# Substitutions in a minibinder against a Clostridium botulinum sigma factor

The target is a sigma factor from Clostridium botulinum, or possibly one domain of it. Its site is largely helical: a hydrophobic stretch flanked by charged residues, with glutamines and aspartates toward one end.

Target sequence: MENIIKKAKEGDRASIVSIIEKYKPIIFKSAHKYNIPGYDFQDLVQHGYLSVIKAIHKYTLGRNSYNGYFINSISLNFKALLKGEIKH

Starting design, a helical minibinder of 68 residues: MTEDERLRERYLDITREGVIQESYGIDKAEIARLIAGLEEILAASEDPDLKREAAKYRAHLQRVLAAA

Co-folded model of the target and the binder:
Amino acid sequence: MENIIKKAKEGDRASIVSIIEKYKPIIFKSAHKYNIPGYDFQDLVQHGYLSVIKAIHKYTLGRNSYNGYFINSISLNFKALLKGEIKH
Amino acid sequence: MTEDERLRERYLDITREGVIQESYGIDKAEIARLIAGLEEILAASEDPDLKREAAKYRAHLQRVLAAA
């Protein structure tokens, strides 16, 4: 996984897609869980995709903690959207 | 897998590709291909929720294309 994240940081499309697909179930669960005014299900799914992409670029390689980092990043970004702290 | 299930999976793939485009740099040809895919979904789907979502996203990508 660390090598896939490294490739994704470099812009490799297959690696970016692979990471997004890995966390897609969590994104869908979050999109079903939150009811945010003005956001339909597809809007929330797109927000989740963006949260994964942001996490790819912020994750520090070599920490060996990627799974917890991505899950926490997705959760925090949905919570920030709910509070109105992120402009969509 | 039903036709509408296949179309919804295709729709979700299009939205993923669109987010990648907006995150890593717009390729006008790629955005145009995504728009064409949404138009095919709009023409083929009998699911009113999918049609509404696809129409909304098509309008969004058209604005992205115009701004690129």

All structures and outcomes here are computed predictions, not laboratory measurements. Each round modifies the best design so far, called the baseline.

1. D13S and Y24P both fall in the binder's first helix, where Asp13 sits near the like-charged target Glu21, and Tyr24 lies against target Ile16, Ile53 and His57, hydrogen bonding to the histidine. The modelled interface deteriorates sharply, and the starting design remains the baseline. No reliable pose emerges. Proline probably disturbs the helix as well as removing the ring, though its effect cannot be separated from that of D13S.

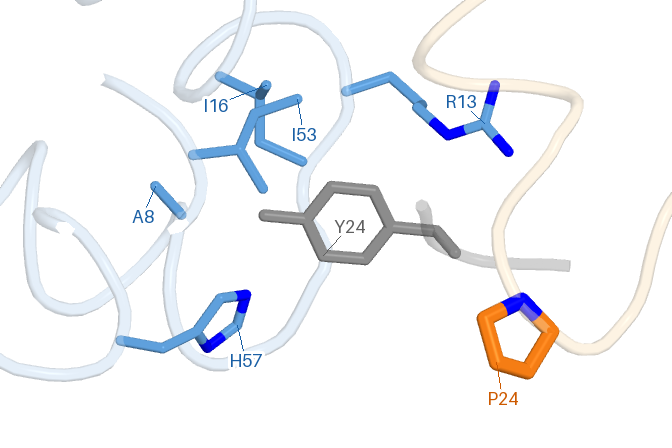
Y24P laid onto the earlier pose near target Ile16, Ile53 and His57, with the old side chain gray, the new one orange and target residues blue. Throughout, dashed lines are the polar contacts of just the one model drawn; a bond that most other predictions lack is treated as absent in the text.

2. Y24M alone replaces the ring that meets target Ile16, Ile53 and His57 with a flexible hydrophobic chain. The modelled interface deteriorates, so Tyr24 stays. The binder can no longer be placed with confidence, suggesting that hydrophobicity alone does not replace tyrosine's shape or hydrogen bond.

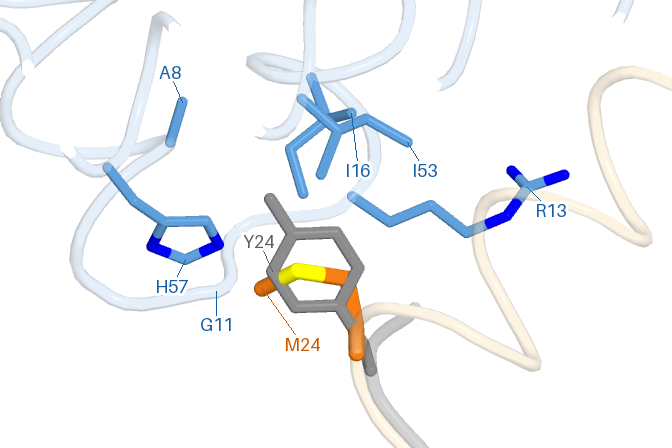
Y24M beside target Ile16, Ile53 and His57.

3. R16Y comes with Q21E. Binder Arg16 lies across target Val17, Ile20 and Tyr49 and forms a salt bridge with Glu21, while binder Gln21 grazes target Arg13. A large deterioration follows, and both are discarded. The pose is uncertain; a rigid ring may fit poorly where arginine's flexible chain lay, but the new glutamate could also contribute.

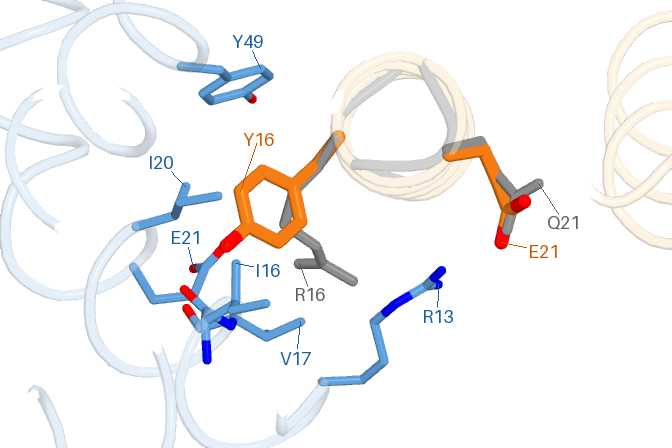
R16Y and Q21E laid onto the earlier pose, with target Arg13, Val17, Ile20, Glu21 and Tyr49.

4. T15V and R33E change a first-helix threonine resting on target Gln42 and a second-helix arginine with no consistent target contact. The modelled interface improves, and both enter the baseline. Val15 now meets target Gln46 and Tyr49. Binder Leu12 gains contact with target Val45 and a backbone hydrogen bond to Tyr49, while binder Tyr57 loses target Gln46. Swapping a hydroxyl for a methyl plausibly suits the neighboring aromatic ring, although neither substitution is tested alone.

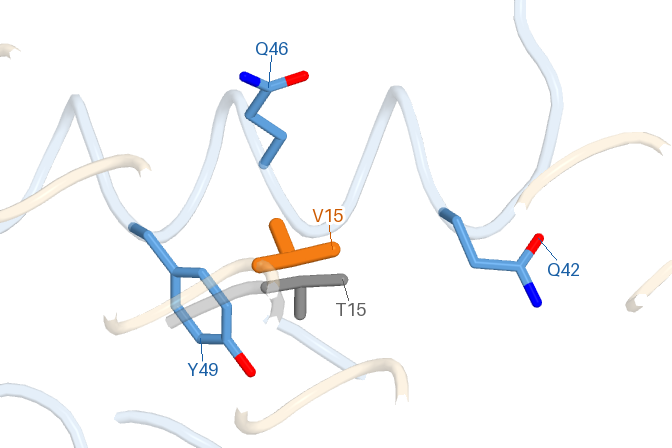
T15V with target Gln42, Gln46 and Tyr49.

5. Y11F removes the hydroxyl from a first-helix ring lying against target Gln42. The modelled interface improves greatly, and Phe11 is carried forward. It still rests on the same glutamine, so the contacts do not explain the gain. Perhaps the hydroxyl was partly buried without a good partner.

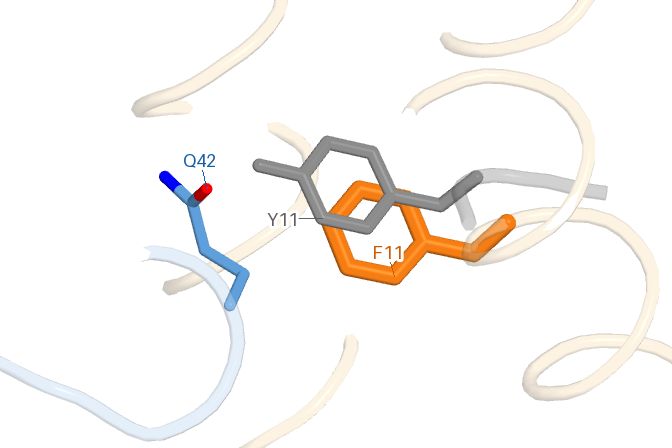
Y11F beside target Gln42.

6. R8W and H60K alter binder Arg8, which brushes target Phe41, and third-helix His60, which has no regular partner on the target. The result is an improvement, and both join the baseline. Trp8 still only brushes Phe41, but Lys60 hydrogen bonds to target Gln46. Binder Glu53 gains contact with target Phe41 and a backbone hydrogen bond to Gln42, which binder Tyr57 now also touches. Closer engagement of the third helix is a likely reason, with credit belonging to the pair.

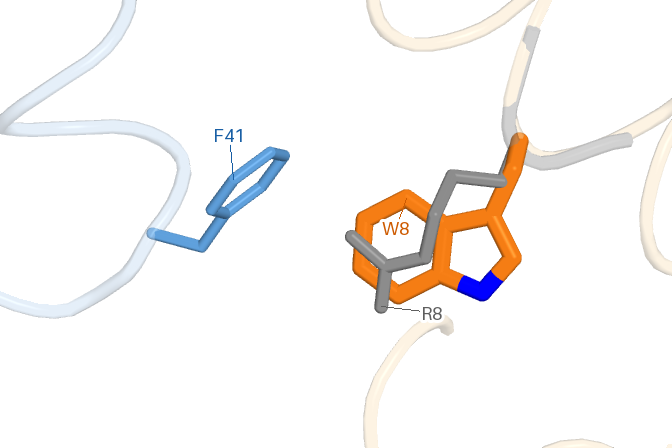
R8W beside target Phe41.

7. F11L puts a branched aliphatic chain in place of the ring on target Gln42. The modelled interface is about the same, and the baseline keeps Phe11. Leucine scarcely reaches the glutamine, and binder Glu53 loses its backbone hydrogen bond to it, but binder Leu12 now contacts it, perhaps compensating.

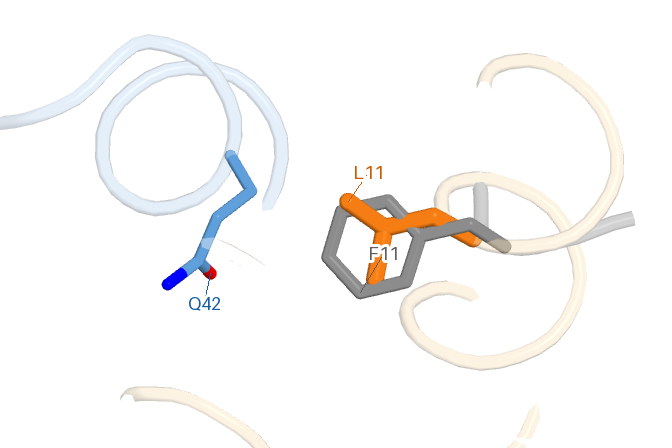
F11L beside target Gln42.

8. S23V and Q62K change a first-helix serine touching target Ile53 and a third-helix glutamine without lasting target contact. There is little difference, and neither is kept. Val23 meets the same isoleucine and Lys62 finds no partner, so the extra hydrophobic bulk seems to add little.

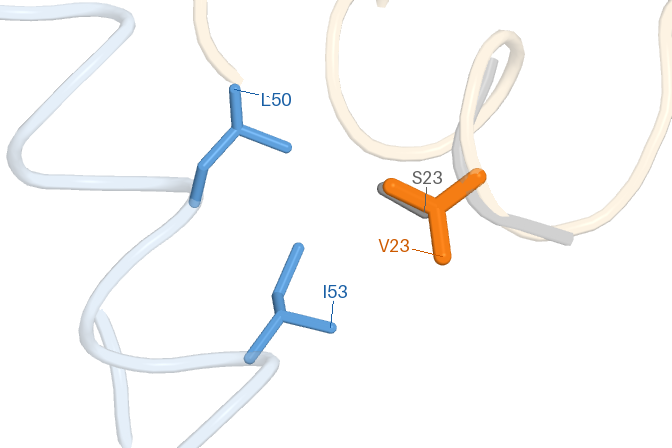
S23V with target Leu50 and Ile53.

9. E9S and E46K replace binder glutamates in the first helix and a loop, neither in steady contact with the target. The modelled interface holds level, leaving the baseline as it is. The new residues also stay clear of the target, which probably explains the indifference.

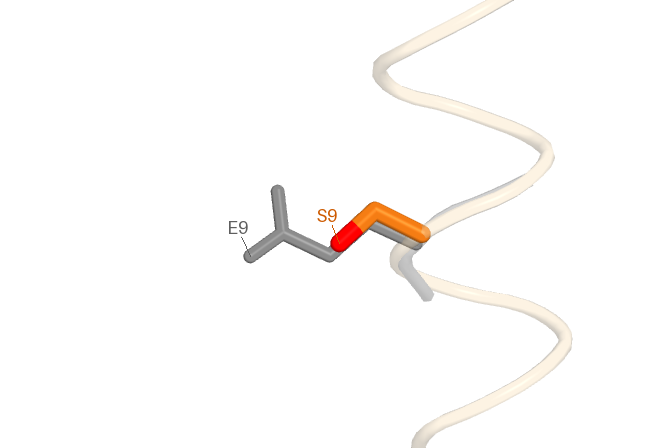
E9S, with no target residue close enough to draw.

10. Y57N and K60I act on the third helix, where Tyr57 leans on target Gln42 and Gln46, and Lys60 hydrogen bonds to the latter. The modelled interface deteriorates severely, and the pair is dropped. With no dependable pose, the reason is a guess: asparagine lacks the ring's broad surface, and isoleucine's side chain cannot donate a hydrogen bond.

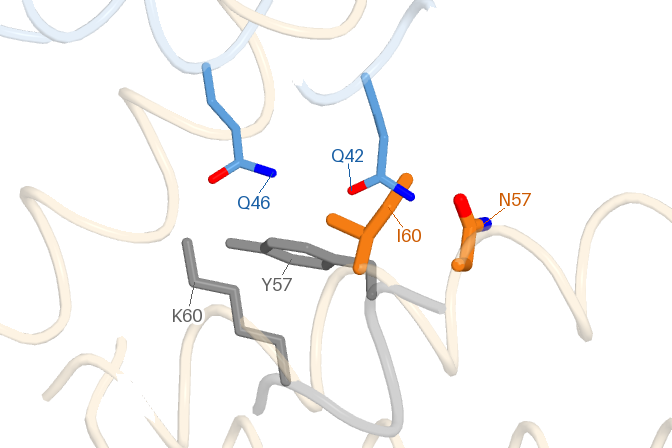
Y57N and K60I laid onto the earlier pose, with target Gln42 and Gln46.

11. R16Y is now paired with E53H. Binder Arg16 still spans target Val17, Ile20, Tyr49 and Glu21; binder Glu53 sits against target Asp40, Phe41 and Gln42, hydrogen bonding with the glutamine. The deterioration is large, and the baseline stands. No convincing pose is found, even though histidine removes a like charge near target Asp40. Tyr16, shared with round 3, is a suspect but is never isolated.

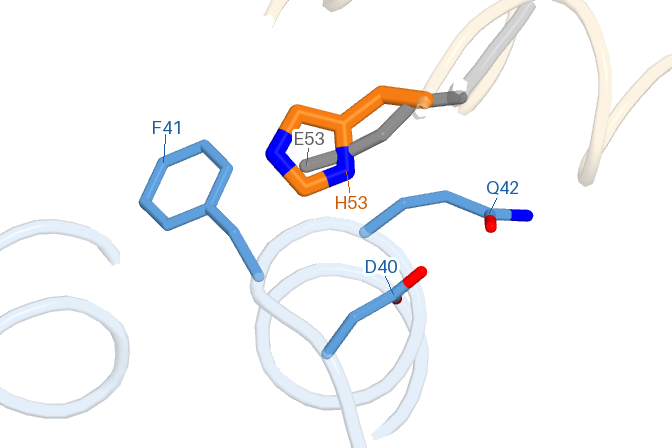
E53H with target Asp40, Phe41 and Gln42.

12. K56L exchanges the third-helix lysine that forms salt bridges with target Asp40 and Asp43. The modelled interface deteriorates steeply, so Lys56 is retained. Leucine only skims Asp40, and binder Glu53 loses its backbone hydrogen bond to target Gln42. This acidic patch appears to need a positive partner.

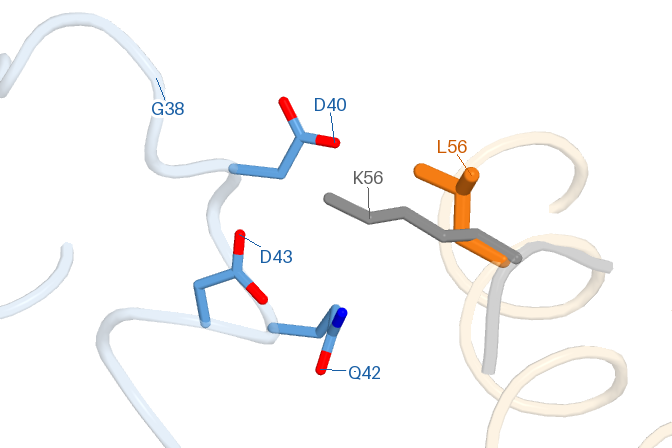
K56L with target Asp40, Gln42 and Asp43.

13. Y57F takes the hydroxyl off the binder ring that meets target Gln42 and Gln46. No appreciable change results, and Tyr57 stays. Phenylalanine contacts the same glutamines, implying that the ring does the work here.

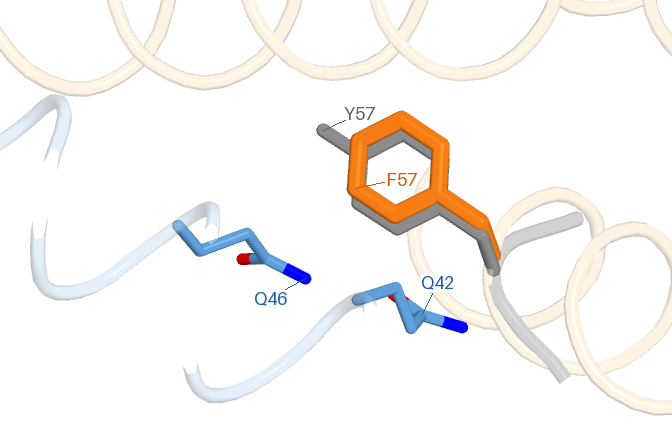
Y57F with target Gln42 and Gln46.

14. R16M and E46K replace the arginine contacting target Val17, Ile20, Tyr49 and Glu21, and the loop glutamate that has no target partner. The modelled interface is essentially unchanged, and neither is adopted. Met16 keeps the hydrophobic contacts without the salt bridge, while Lys46 remains unengaged. Methionine probably mimics arginine's aliphatic stem.

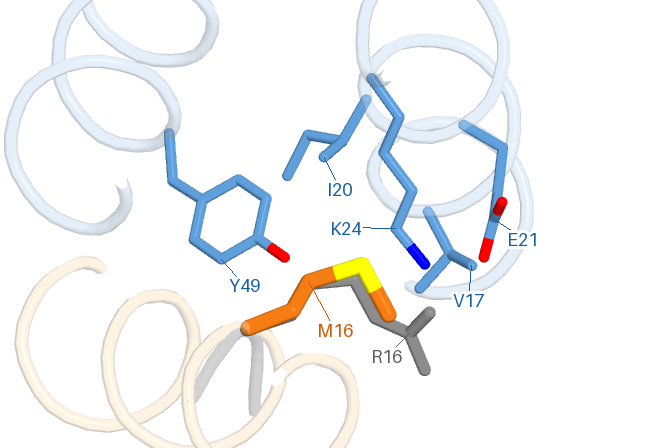
R16M with target Val17, Ile20, Glu21 and Tyr49.

15. L12K and I20L both lie in the first helix. Binder Leu12 nestles against target Phe28, Phe41 and Val45, and binder Ile20 against target Arg13, Ile16 and Ile20. The modelled interface deteriorates heavily, and both are rejected. Lys12 keeps the phenylalanines and the backbone hydrogen bond to target Tyr49 but loses Val45, while Leu20 retains only Arg13. Binder Trp8 settles onto target Phe41, but binder Ser23, Tyr24 and Glu53 lose packing with target Ile53, His57 and Asp40, respectively. A charge in a hydrophobic patch, altered branching, or both may loosen the fit.

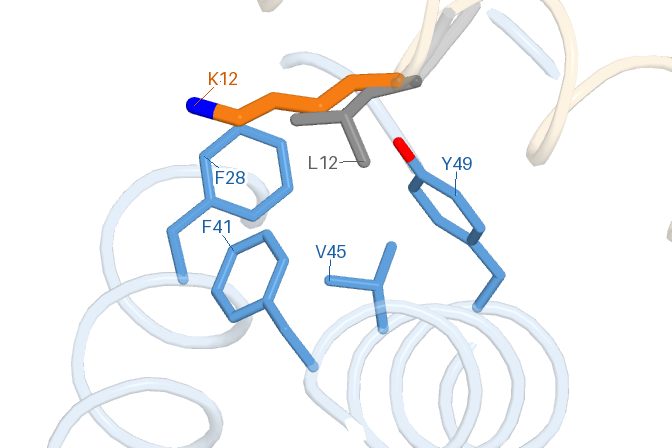
L12K with target Phe28, Phe41, Val45 and Tyr49.

16. R16M by itself again replaces the arginine lying on target Val17, Ile20 and Tyr49 and paired with Glu21. The outcome is on a par with the baseline, which keeps Arg16. Methionine preserves the nonpolar contacts, so the salt bridge looks dispensable even without E46K.

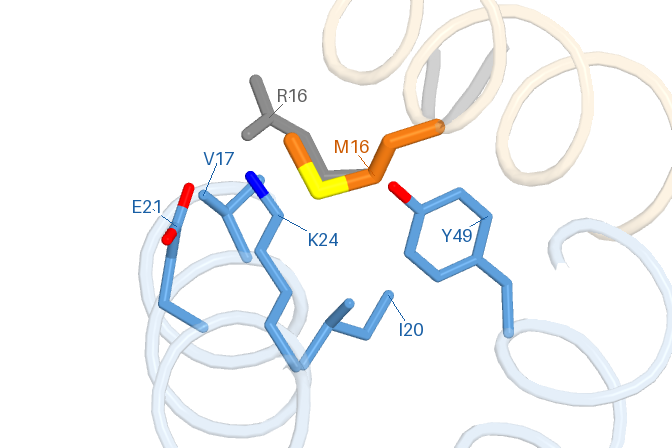
R16M among target Val17, Ile20, Glu21, Lys24 and Tyr49.

17. Y24W and K56E enlarge the ring on target Ile16, Ile53 and His57 and reverse the charge facing target Asp40 and Asp43. The modelled interface deteriorates greatly, and neither is carried forward. The binder adopts a different pose, with Trp24 lacking stable contact and Glu56 forming a salt bridge to target Lys33. Repulsion from the aspartates would agree with round 12, though tryptophan's bulk may also matter.

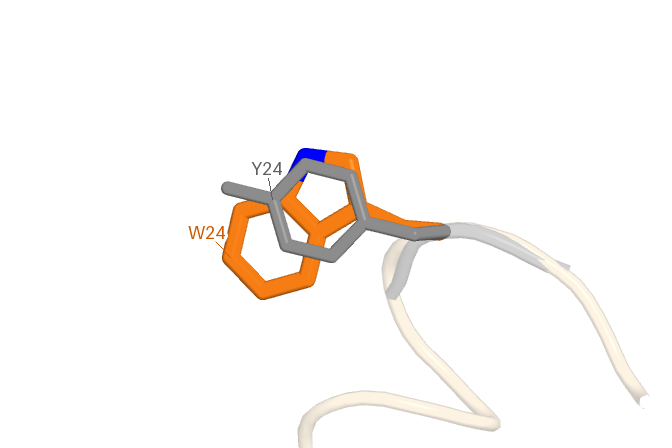
Y24W with the old binder laid onto the new pose and no target residue close enough to draw.

The best design comes from round 6 and carries R8W, Y11F, T15V, R33E and H60K. Its interface is confidently predicted and greatly improved over the start.

Final sequence: MTEDERLWERFLDIVREGVIQESYGIDKAEIAELIAGLEEILAASEDPDLKREAAKYRAKLQRVLAAA

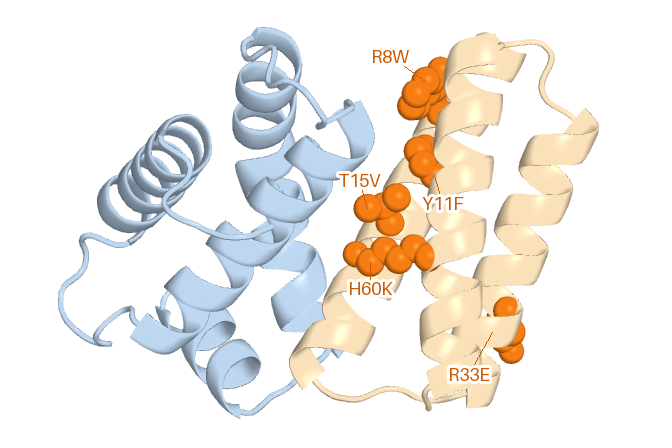
The final complex, with the target pale blue, the binder pale orange and side chains that differ from the start as orange spheres.

The predictions favor a binder whose first helix presents a mostly hydrophobic face: Leu12 against target Phe28, Phe41 and Val45; Val15 and Val19 by target Gln46 and Tyr49; and Ile20 and Tyr24 around target Ile16, with the tyrosine also hydrogen bonding to His57. Binder position 11 does better with phenylalanine or leucine than with tyrosine, position 16 suits a long, flexible arginine or methionine, and position 23 accepts serine or valine.

On the third helix, they favor Lys56 opposite target Asp40 and Asp43, an aromatic ring at 57, and hydrogen bonds from Glu53 and Lys60 to target Gln42 and Gln46, respectively. The clearest things to avoid in the binder are losing the positive charge at 56 and replacing Tyr24. Tyrosine at 16, L12K with I20L, and Y57N with K60I are also disfavored, though that evidence comes only from paired substitutions.